# Substitutions in a minibinder against a NodB homology domain-containing protein

The target was a NodB homology domain-containing protein from Spirosomataceae.

Target sequence: MKKLKFFSLLFVFFLILNANAQNQIAITIDDLPFVSELNLKHAEESTDKLLDKIKKNGIKAVGFVNEKSVVKLGEMDNRAAMLERWLFNGNQLGNHTFSHPSFNTTSLEDFKTELLKGEVITSELNKKYRETKKYFRYPFLQTGPDSLKKYGFEKVLAEQGYINAPVTIEADDWYFNKVYMDAMRAGSKELMKTVAEKYIQHNKEYFDYYLKLTQEVVGRPIKHIFLCHANALNADYFDELCKVMTDKGFSFISLDEALTDEIYKHKETVLTTGGFPWLHRWRMTDKKKTTIKDVEIPADIKALYEKK

Starting binder sequence: MSDEETEKKLKKLKELVREIFGIVNYDVRELLEIENLDEYGEYLGDLDEEKAEEIIKIIKELKEKR

Predicted complex (target, then binder):
Amino acid sequence: MKKLKFFSLLFVFFLILNANAQNQIAITIDDLPFVSELNLKHAEESTDKLLDKIKKNGIKAVGFVNEKSVVKLGEMDNRAAMLERWLFNGNQLGNHTFSHPSFNTTSLEDFKTELLKGEVITSELNKKYRETKKYFRYPFLQTGPDSLKKYGFEKVLAEQGYINAPVTIEADDWYFNKVYMDAMRAGSKELMKTVAEKYIQHNKEYFDYYLKLTQEVVGRPIKHIFLCHANALNADYFDELCKVMTDKGFSFISLDEALTDEIYKHKETVLTTGGFPWLHRWRMTDKKKTTIKDVEIPADIKALYEKK
Amino acid sequence: MSDEETEKKLKKLKELVREIFGIVNYDVRELLEIENLDEYGEYLGDLDEEKAEEIIKIIKELKEKR
């Protein structure tokens, strides 16, 4: 009785200490070299700005590449150089397919072709920088709507030496960035600032949501994997986004380190067309309902998004 | 099928999907992209047999209009 009670008290004390332990998050960024830019110069300057902020915050990120976006007529060398700057600054590059197709409407064989076409420039750059890890990110986080596609492509990834990069926390930045870029093209610096402030506030709430969801689904802190995109909104406001995370006790880790969490060995069996973060995939696999209210994009942002 | 009937079916589909998946931001039109409805029906049936049957029926009706 006393030994069991003492062991239970030590176990509870250990859990309390670990519950107060620093949150850990890997930064992953999709749609390299860049998306939604005004022109090549804007993409190049924004890439340098984003990379400087990544480095300043002590982050080793993984950037996921759409190689179709590199092979733009007259700009290929410049856009390949943008990818090389990621590696030069100590980051990693992963495969995001060639053209970012939906796996819902793409055959398994065509999706395999997309993988292989998506590694040509990236593999040469990785070789130059002695990067040996091969990371893949599903476009739209769509892992296949049936068992043939889902498990067939998992086999393709394994055969080609790729590791899937899951997502546990997303930003909805692509939604805010459309409105941000519309404002930029219209010359409305005031609206740009308002959209960016709402984006940051949204993520303050969204991180709280995902931390609560993690506790509900997993029952402990995990090594998180964050998804955002290589766009102007993030290039301009990445420091503020990082502050949201550090104010909530997050420290930055590599994707290599995040994937050491045992939760990523948990099989998920979701067969649907939706692209969901892995907390939902694990919850649905375990047939767990959530009691935690999702965070909606602000109504005024929705109205501006739908305007055009 | 009329546009009103289509919207009513999409609304019902959204309600059923929310009840099974517990996800508010799911675009139920993506369910029309499913090719193997027999397997999907079995998958949903493991979650909720009655709702699975209704979901598959609605998907088939919407796909026939396309």

All structures and binding effects described here were computed, not measured.

## Y26E

Replacing the binder's loop residue Y26 with glutamate left computed binding about the same. The tyrosine had hydrogen-bonded to target T272 and T273 and rested against G274 and F276. Glutamate held on to only T273 and G274, but neighboring binder N25 picked up F276 and a hydrogen bond to the target's G275 backbone, which may have compensated. The starting design remained the incumbent, the best design so far.

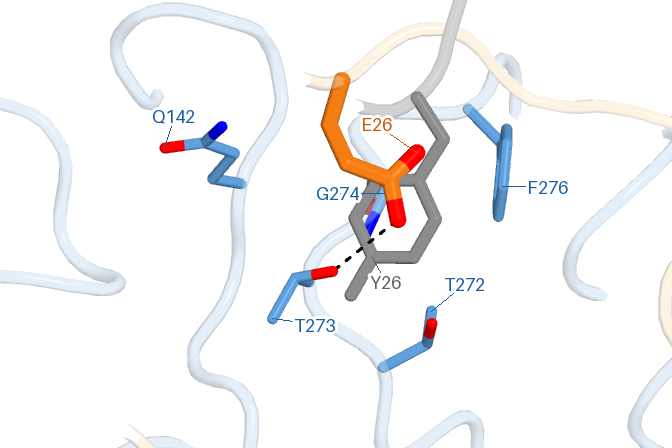
Y26E, with the old binder laid onto the new pose, showing the old side chain in gray, the new one in orange and target T272, T273, G274 and F276 in blue. Only one of the repeated predictions is pictured each time, with dashes for its possible hydrogen bonds; the text follows the consensus of the predictions, so the two can differ.

## Y40V

The Y40V variant, altered in the binder's third helix, was predicted to bind worse and was dropped. Tyrosine had lain against target L271 and T272 and hydrogen-bonded to the latter, whereas valine only grazed P145 and L271. The short, branched side chain probably could not reach far enough, and a new salt bridge from binder D48 to target K289 did not make up the difference.

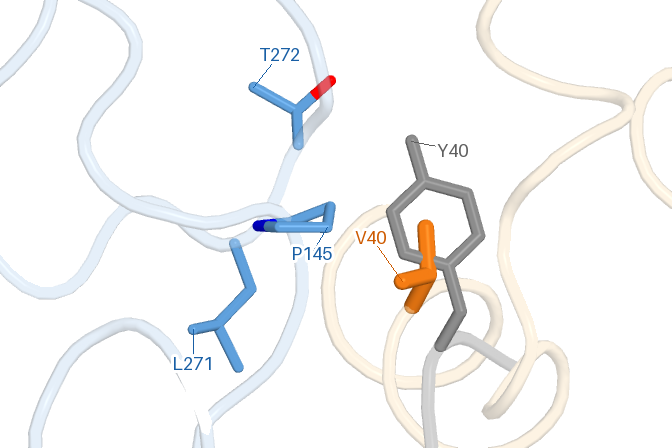
Y40V beside target P145, L271 and T272.

## F21L

Computed binding went down with F21L, in the binder's first helix, so the incumbent stayed. Leucine kept the backbone hydrogen bond to target R283 and the contact with M284, but no longer met T272. Binder Y26 also lost its hydrogen bond to that threonine. A hydrophobic side chain alone seemed insufficient here without the broad face of a ring.

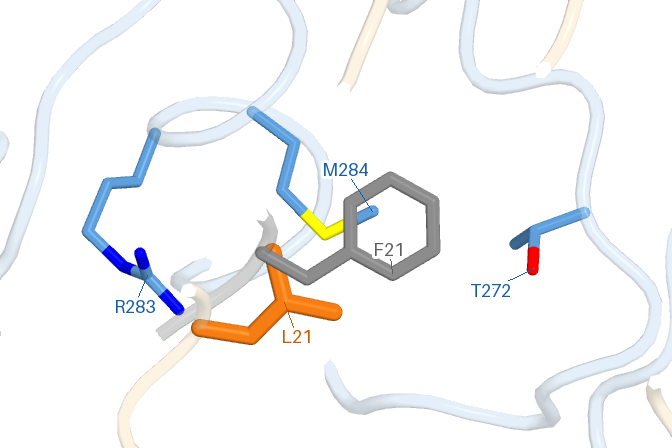
F21L with target T272, R283 and M284.

## Y40F

With Y40F, which removed a hydroxyl from the third helix, the design was predicted to bind far better, and it became the incumbent. Phenylalanine stayed against target T272 while giving up the hydrogen bond to it and the contact with L271. Binder Y26 gained packing against target T272 as well.

These small changes did not readily explain so large a gain. Taken with Y40V, the result suggested that the ring was useful, while the hydroxyl may have cost more to strip of water than its hydrogen bond repaid.

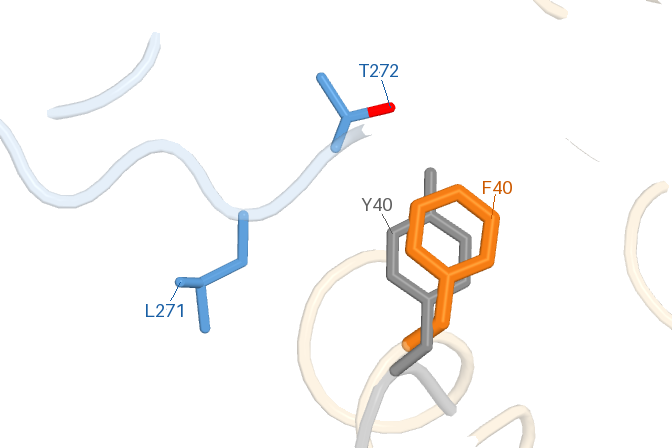
Y40F next to target L271 and T272.

## L31A

Shortening L31 to alanine in the binder's second helix sent computed binding sharply down, and the substitution was not kept. Leucine had only brushed target T272 and T273, and alanine retained a faint contact with T273. Binder Y26, however, lost its packing against target T272 and its hydrogen bonds to the backbone of T273 and G274. The leucine may therefore have mattered mainly by holding the nearby binder loop in place.

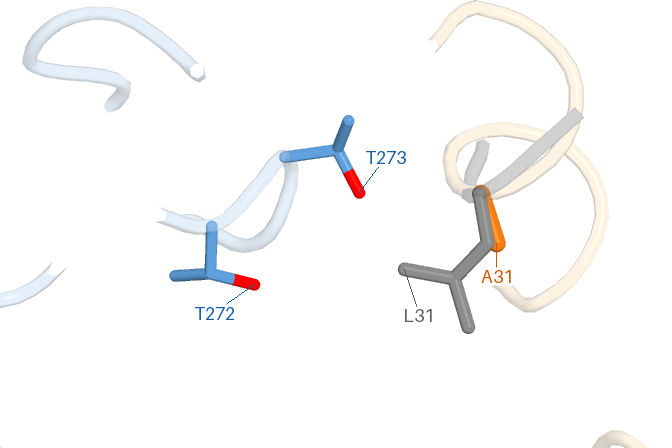
L31A near target T272 and T273.

## E33I

The E33I variant, also in the second helix, was predicted to bind worse than the incumbent and was set aside. Glutamate had hydrogen-bonded to target N104 and leaned on T105. Isoleucine sat against target N104 and T273 with no hydrogen bond, and its nonpolar bulk was probably a poor match for these polar side chains.

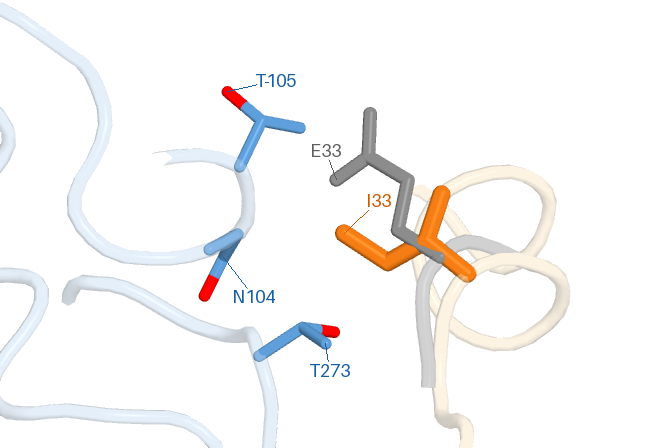
E33I among target N104, T105 and T273.

## F21D

Aspartate in place of binder F21 drove computed binding far down, and the incumbent stood. The backbone hydrogen bond to target R283 and the contact with M284 survived, but the contact with T272 did not. Binder Y26 also lost its packing against target T272 and F276 and its bond to the T273 backbone. Beyond removing the ring, aspartate put a charge beside the target's methionine, which was likely an added cost.

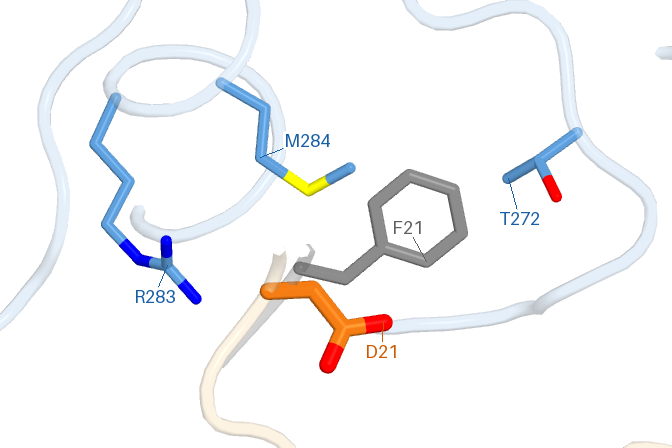
F21D alongside target T272, R283 and M284.

## L31E

The binder carrying L31E was predicted to bind far worse and was discarded. Leucine had made only glancing contact with target T272 and T273, and the variant could not be placed reliably enough to read its new contacts. Together with L31A, this was consistent with a large hydrophobic residue supporting the binder's own structure at this position.

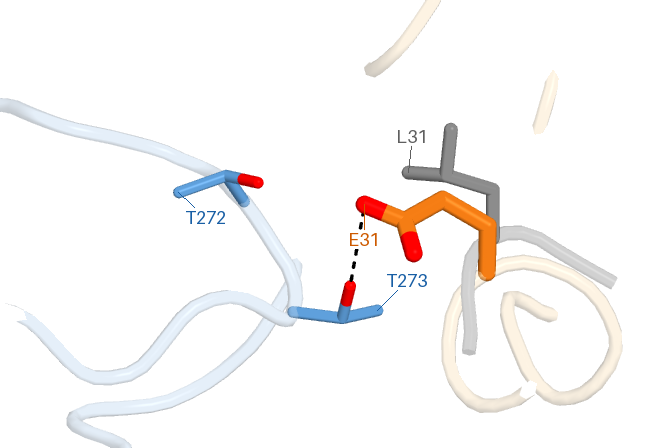
L31E with target T272 and T273.

## D46E

Lengthening D46 to glutamate in the binder's third helix made no appreciable difference to computed binding, and aspartate was retained. Both side chains only skimmed target K287. The charge was unchanged, and the extra reach produced no salt bridge.

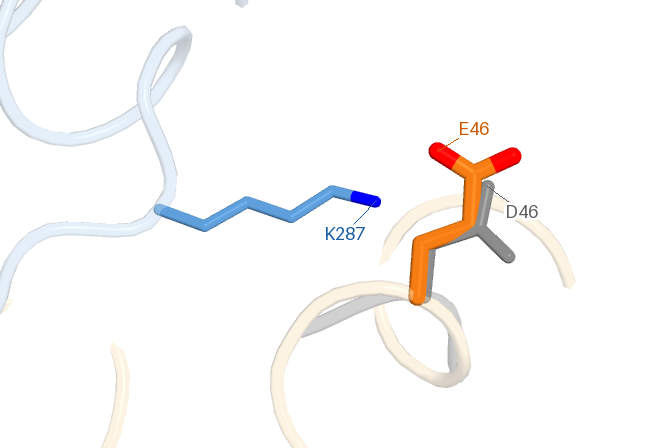
D46E near target K287.

## V24L and F40H

This variant combined V24L, in the loop after the binder's first helix, with F40H in the third helix. Computed binding went down steeply, and neither substitution was carried forward. In the incumbent, V24 had rested on target D294 and E296, and F40 on target T272. The variant's position on the target was too uncertain to assign contacts. A more polar ring at position 40 would plausibly be unfavorable, given Y40F, but its effect could not be separated from that of V24L.

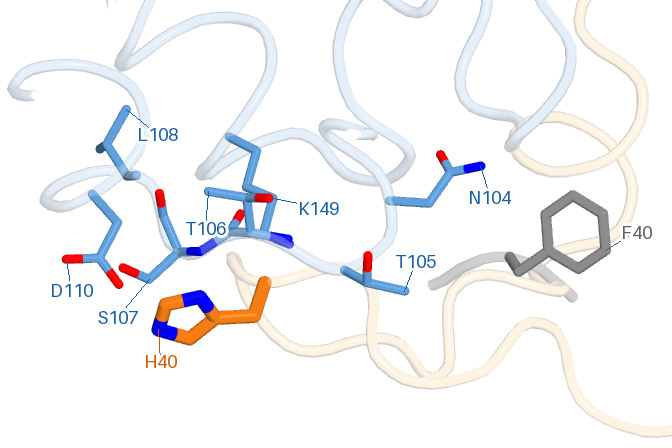
F40H, with the variant laid onto the earlier design's pose and target residues including N104, T105, T106 and K149 drawn.

## E33S

With serine replacing binder E33, the design was predicted to bind about as well as the incumbent, which stayed in place. Serine gave up the hydrogen bond to target N104 and came only lightly into contact with N104, T105 and T273. That bond thus appeared dispensable, and the penalty for E33I more likely came from isoleucine's shape or nonpolar character.

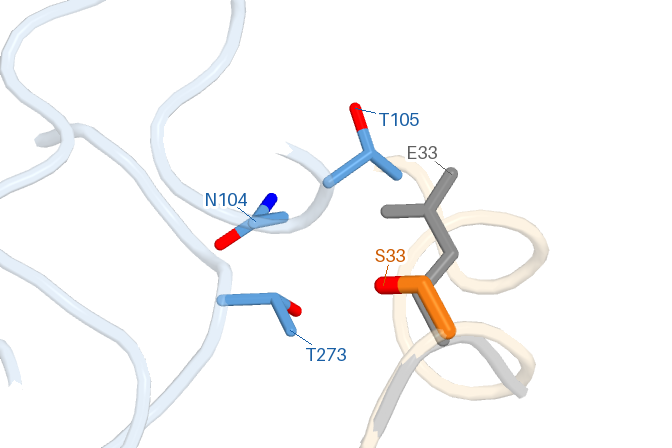
E33S beside target N104, T105 and T273.

## Y43A

Computed binding went far down when Y43 in the binder's third helix was cut back to alanine, and the variant was dropped. Tyrosine had covered target V270 and L271, while alanine made no lasting contact with the target. Binder F21 and Y26 also lost their packing against target T272. Leaving the hydrophobic V270 and L271 surface without a large partner probably accounted for much of the decline.

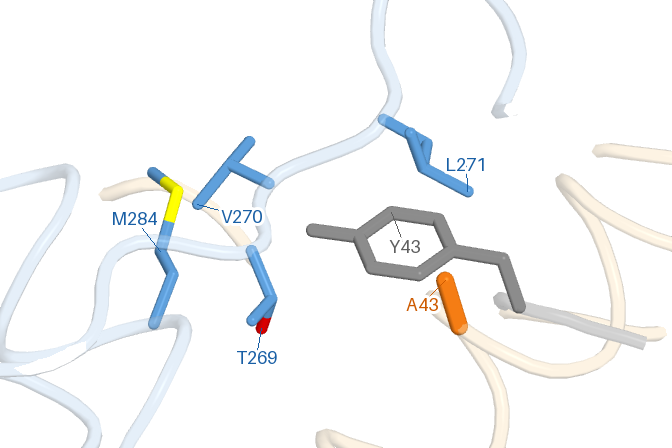
Y43A with target T269, V270, L271 and M284.

## Y43F

The Y43F variant was predicted to bind better and became the incumbent, now carrying both Y40F and Y43F. Phenylalanine preserved the contacts with target V270 and L271 and added M284, so a ring without a hydroxyl seemed to suit this nonpolar patch.

Elsewhere, the backbones of binder V24 and E30 gained hydrogen bonds to target D294 and T273, respectively, and binder D46 settled against target K287. Binder F21 and Y26 lost their packing against target T272, just as in Y43A, so those losses alone were unlikely to explain the alanine result.

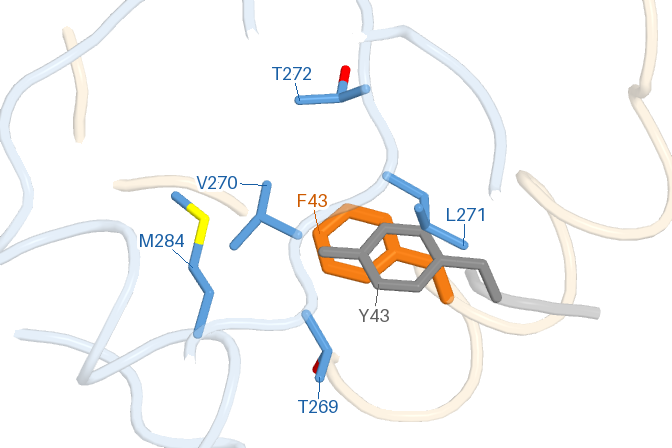
Y43F among target T269, V270, L271, T272 and M284.

## F21Q

Glutamine at binder position 21 brought computed binding down by a wide margin, and F21 was kept. Both residues made the backbone hydrogen bond to target R283 and touched M284, so the local contacts did not explain the result. Farther away, binder V24 lost contact with target E296, and binder E33 its packing against target N104. A flexible, polar amide may simply have covered the methionine less favorably than a ring.

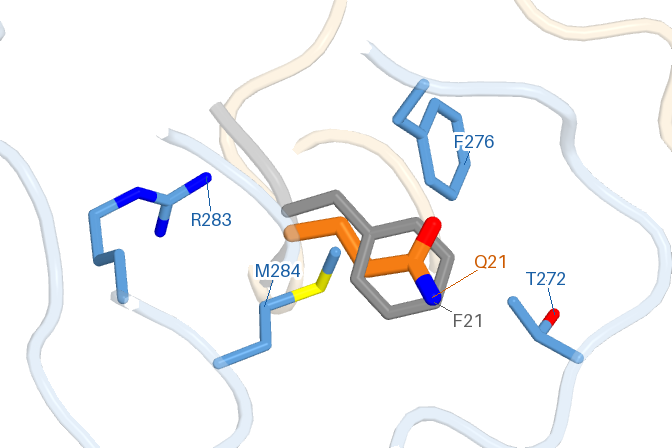
F21Q near target T272, F276, R283 and M284.

## V24K and Y26Q

Two substitutions in the same binder loop, V24K and Y26Q, were made together. The variant was predicted to bind better and took over as the incumbent.

Valine had lain against the acidic target residues D294 and E296. Lysine kept the backbone hydrogen bond to D294 and formed salt bridges with target D172 and D294. It also hydrogen-bonded to target Y206 and the V295 backbone, and ran alongside D294, V295 and I297. A long side chain with a positive tip was a natural chemical match for this acidic site.

Glutamine at position 26 kept only the contact with target F276, giving up tyrosine's hydrogen bonds to T272, T273 and the G274 backbone. Binder F21 regained target T272, binder E30 and L31 settled against target T273, and binder E33 lost target N104. The contacts made lysine a plausible source of the gain, but neither substitution was tested alone.

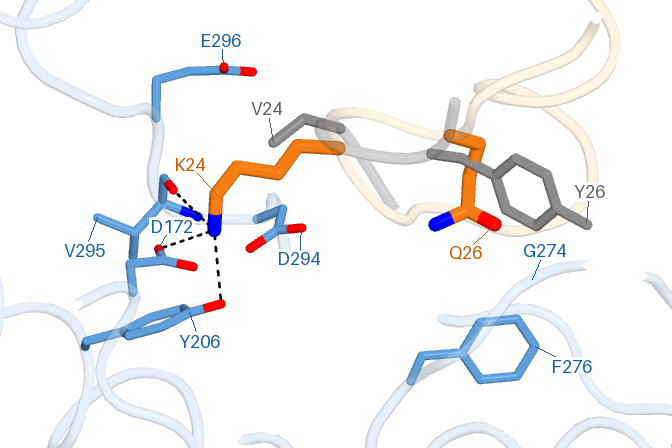
V24K and Y26Q with target D172, Y206, G274, F276, D294, V295 and E296.

## F21Y

Computed binding held roughly level with F21Y, which did not displace the incumbent. Tyrosine preserved phenylalanine's contacts with target T272, R283 and M284, and added a hydrogen bond to T272 and contact with F276. These additions brought no net predicted benefit. Tyrosine was nevertheless tolerated where leucine, aspartate and glutamine had not been, pointing to the aromatic ring as the important feature.

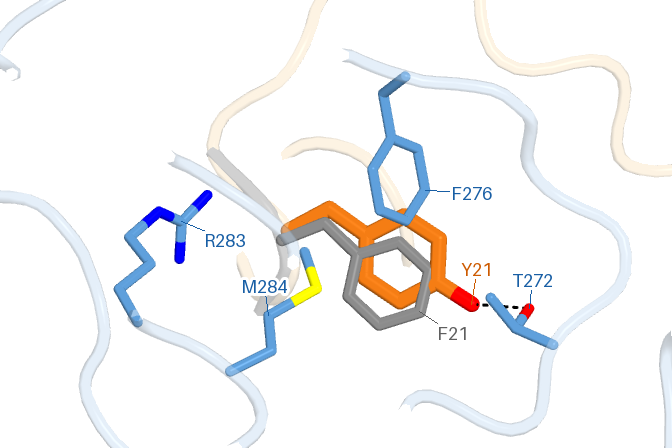
F21Y beside target T272, F276, R283 and M284.

## I23R and E39V

Pairing I23R in the binder loop with E39V in the third helix gave a variant predicted to bind far worse, and it was rejected. Isoleucine had nestled against the rings of target F276 and H280. Glutamate had hydrogen-bonded to the side chain and backbone of target S147 and touched L271. No dependable arrangement of the new complex emerged. Putting a charge at a packing position and removing a hydrogen-bonding side chain could each have hurt, and their effects could not be told apart.

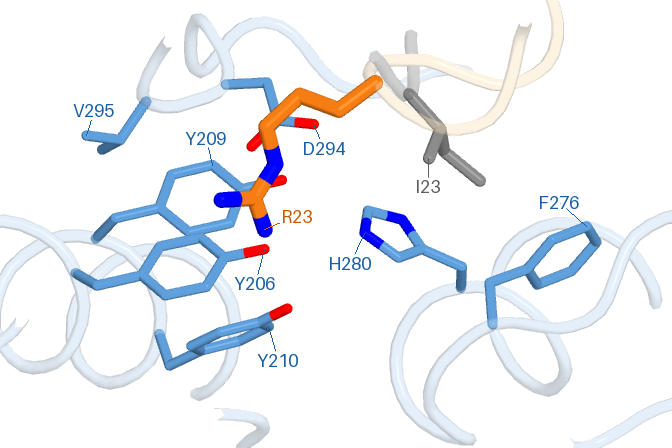
I23R, with the variant laid onto the earlier design's pose and target residues including Y206, Y209, F276 and H280 drawn.

## The design with V24K, Y26Q, Y40F and Y43F

The best design overall carried V24K, Y26Q, Y40F and Y43F. It was predicted to bind far better than the starting binder, and its interface was modelled with confidence.

Final binder sequence: MSDEETEKKLKKLKELVREIFGIKNQDVRELLEIENLDEFGEFLGDLDEEKAEEIIKIIKELKEKR

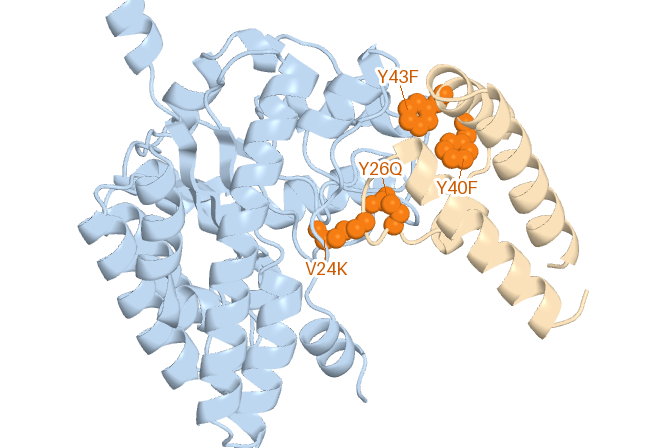
The whole final complex, with the target in pale blue, the binder in pale orange and the side chains that differ from the start as orange spheres.

## What the predictions favored

The predictions favored aromatic side chains at binder positions 21, 40 and 43, gathered around target V270, L271, T272 and M284. Phenylalanine was preferred to tyrosine at 40 and 43, while either served at 21. In the loop, they favored K24 together with Q26, the lysine reaching target D172 and D294 and the glutamine resting on target F276. Leucine was preferred at 31 despite its modest contact with the target. The best design also kept hydrophobic I23 against target F276 and H280, and E39 hydrogen-bonded to target S147, although these two were only changed together.

The substitutions to avoid, by these predictions, were nonaromatic residues at 21, small ones at 40 or 43, alanine or glutamate at 31, and isoleucine at 33, along with the pairs V24L with F40H and I23R with E39V. Positions 26, 33 and 46 tolerated the polar replacements tried. Around target T272, computed binding appeared to depend more on well-placed rings than on extra hydrogen bonds.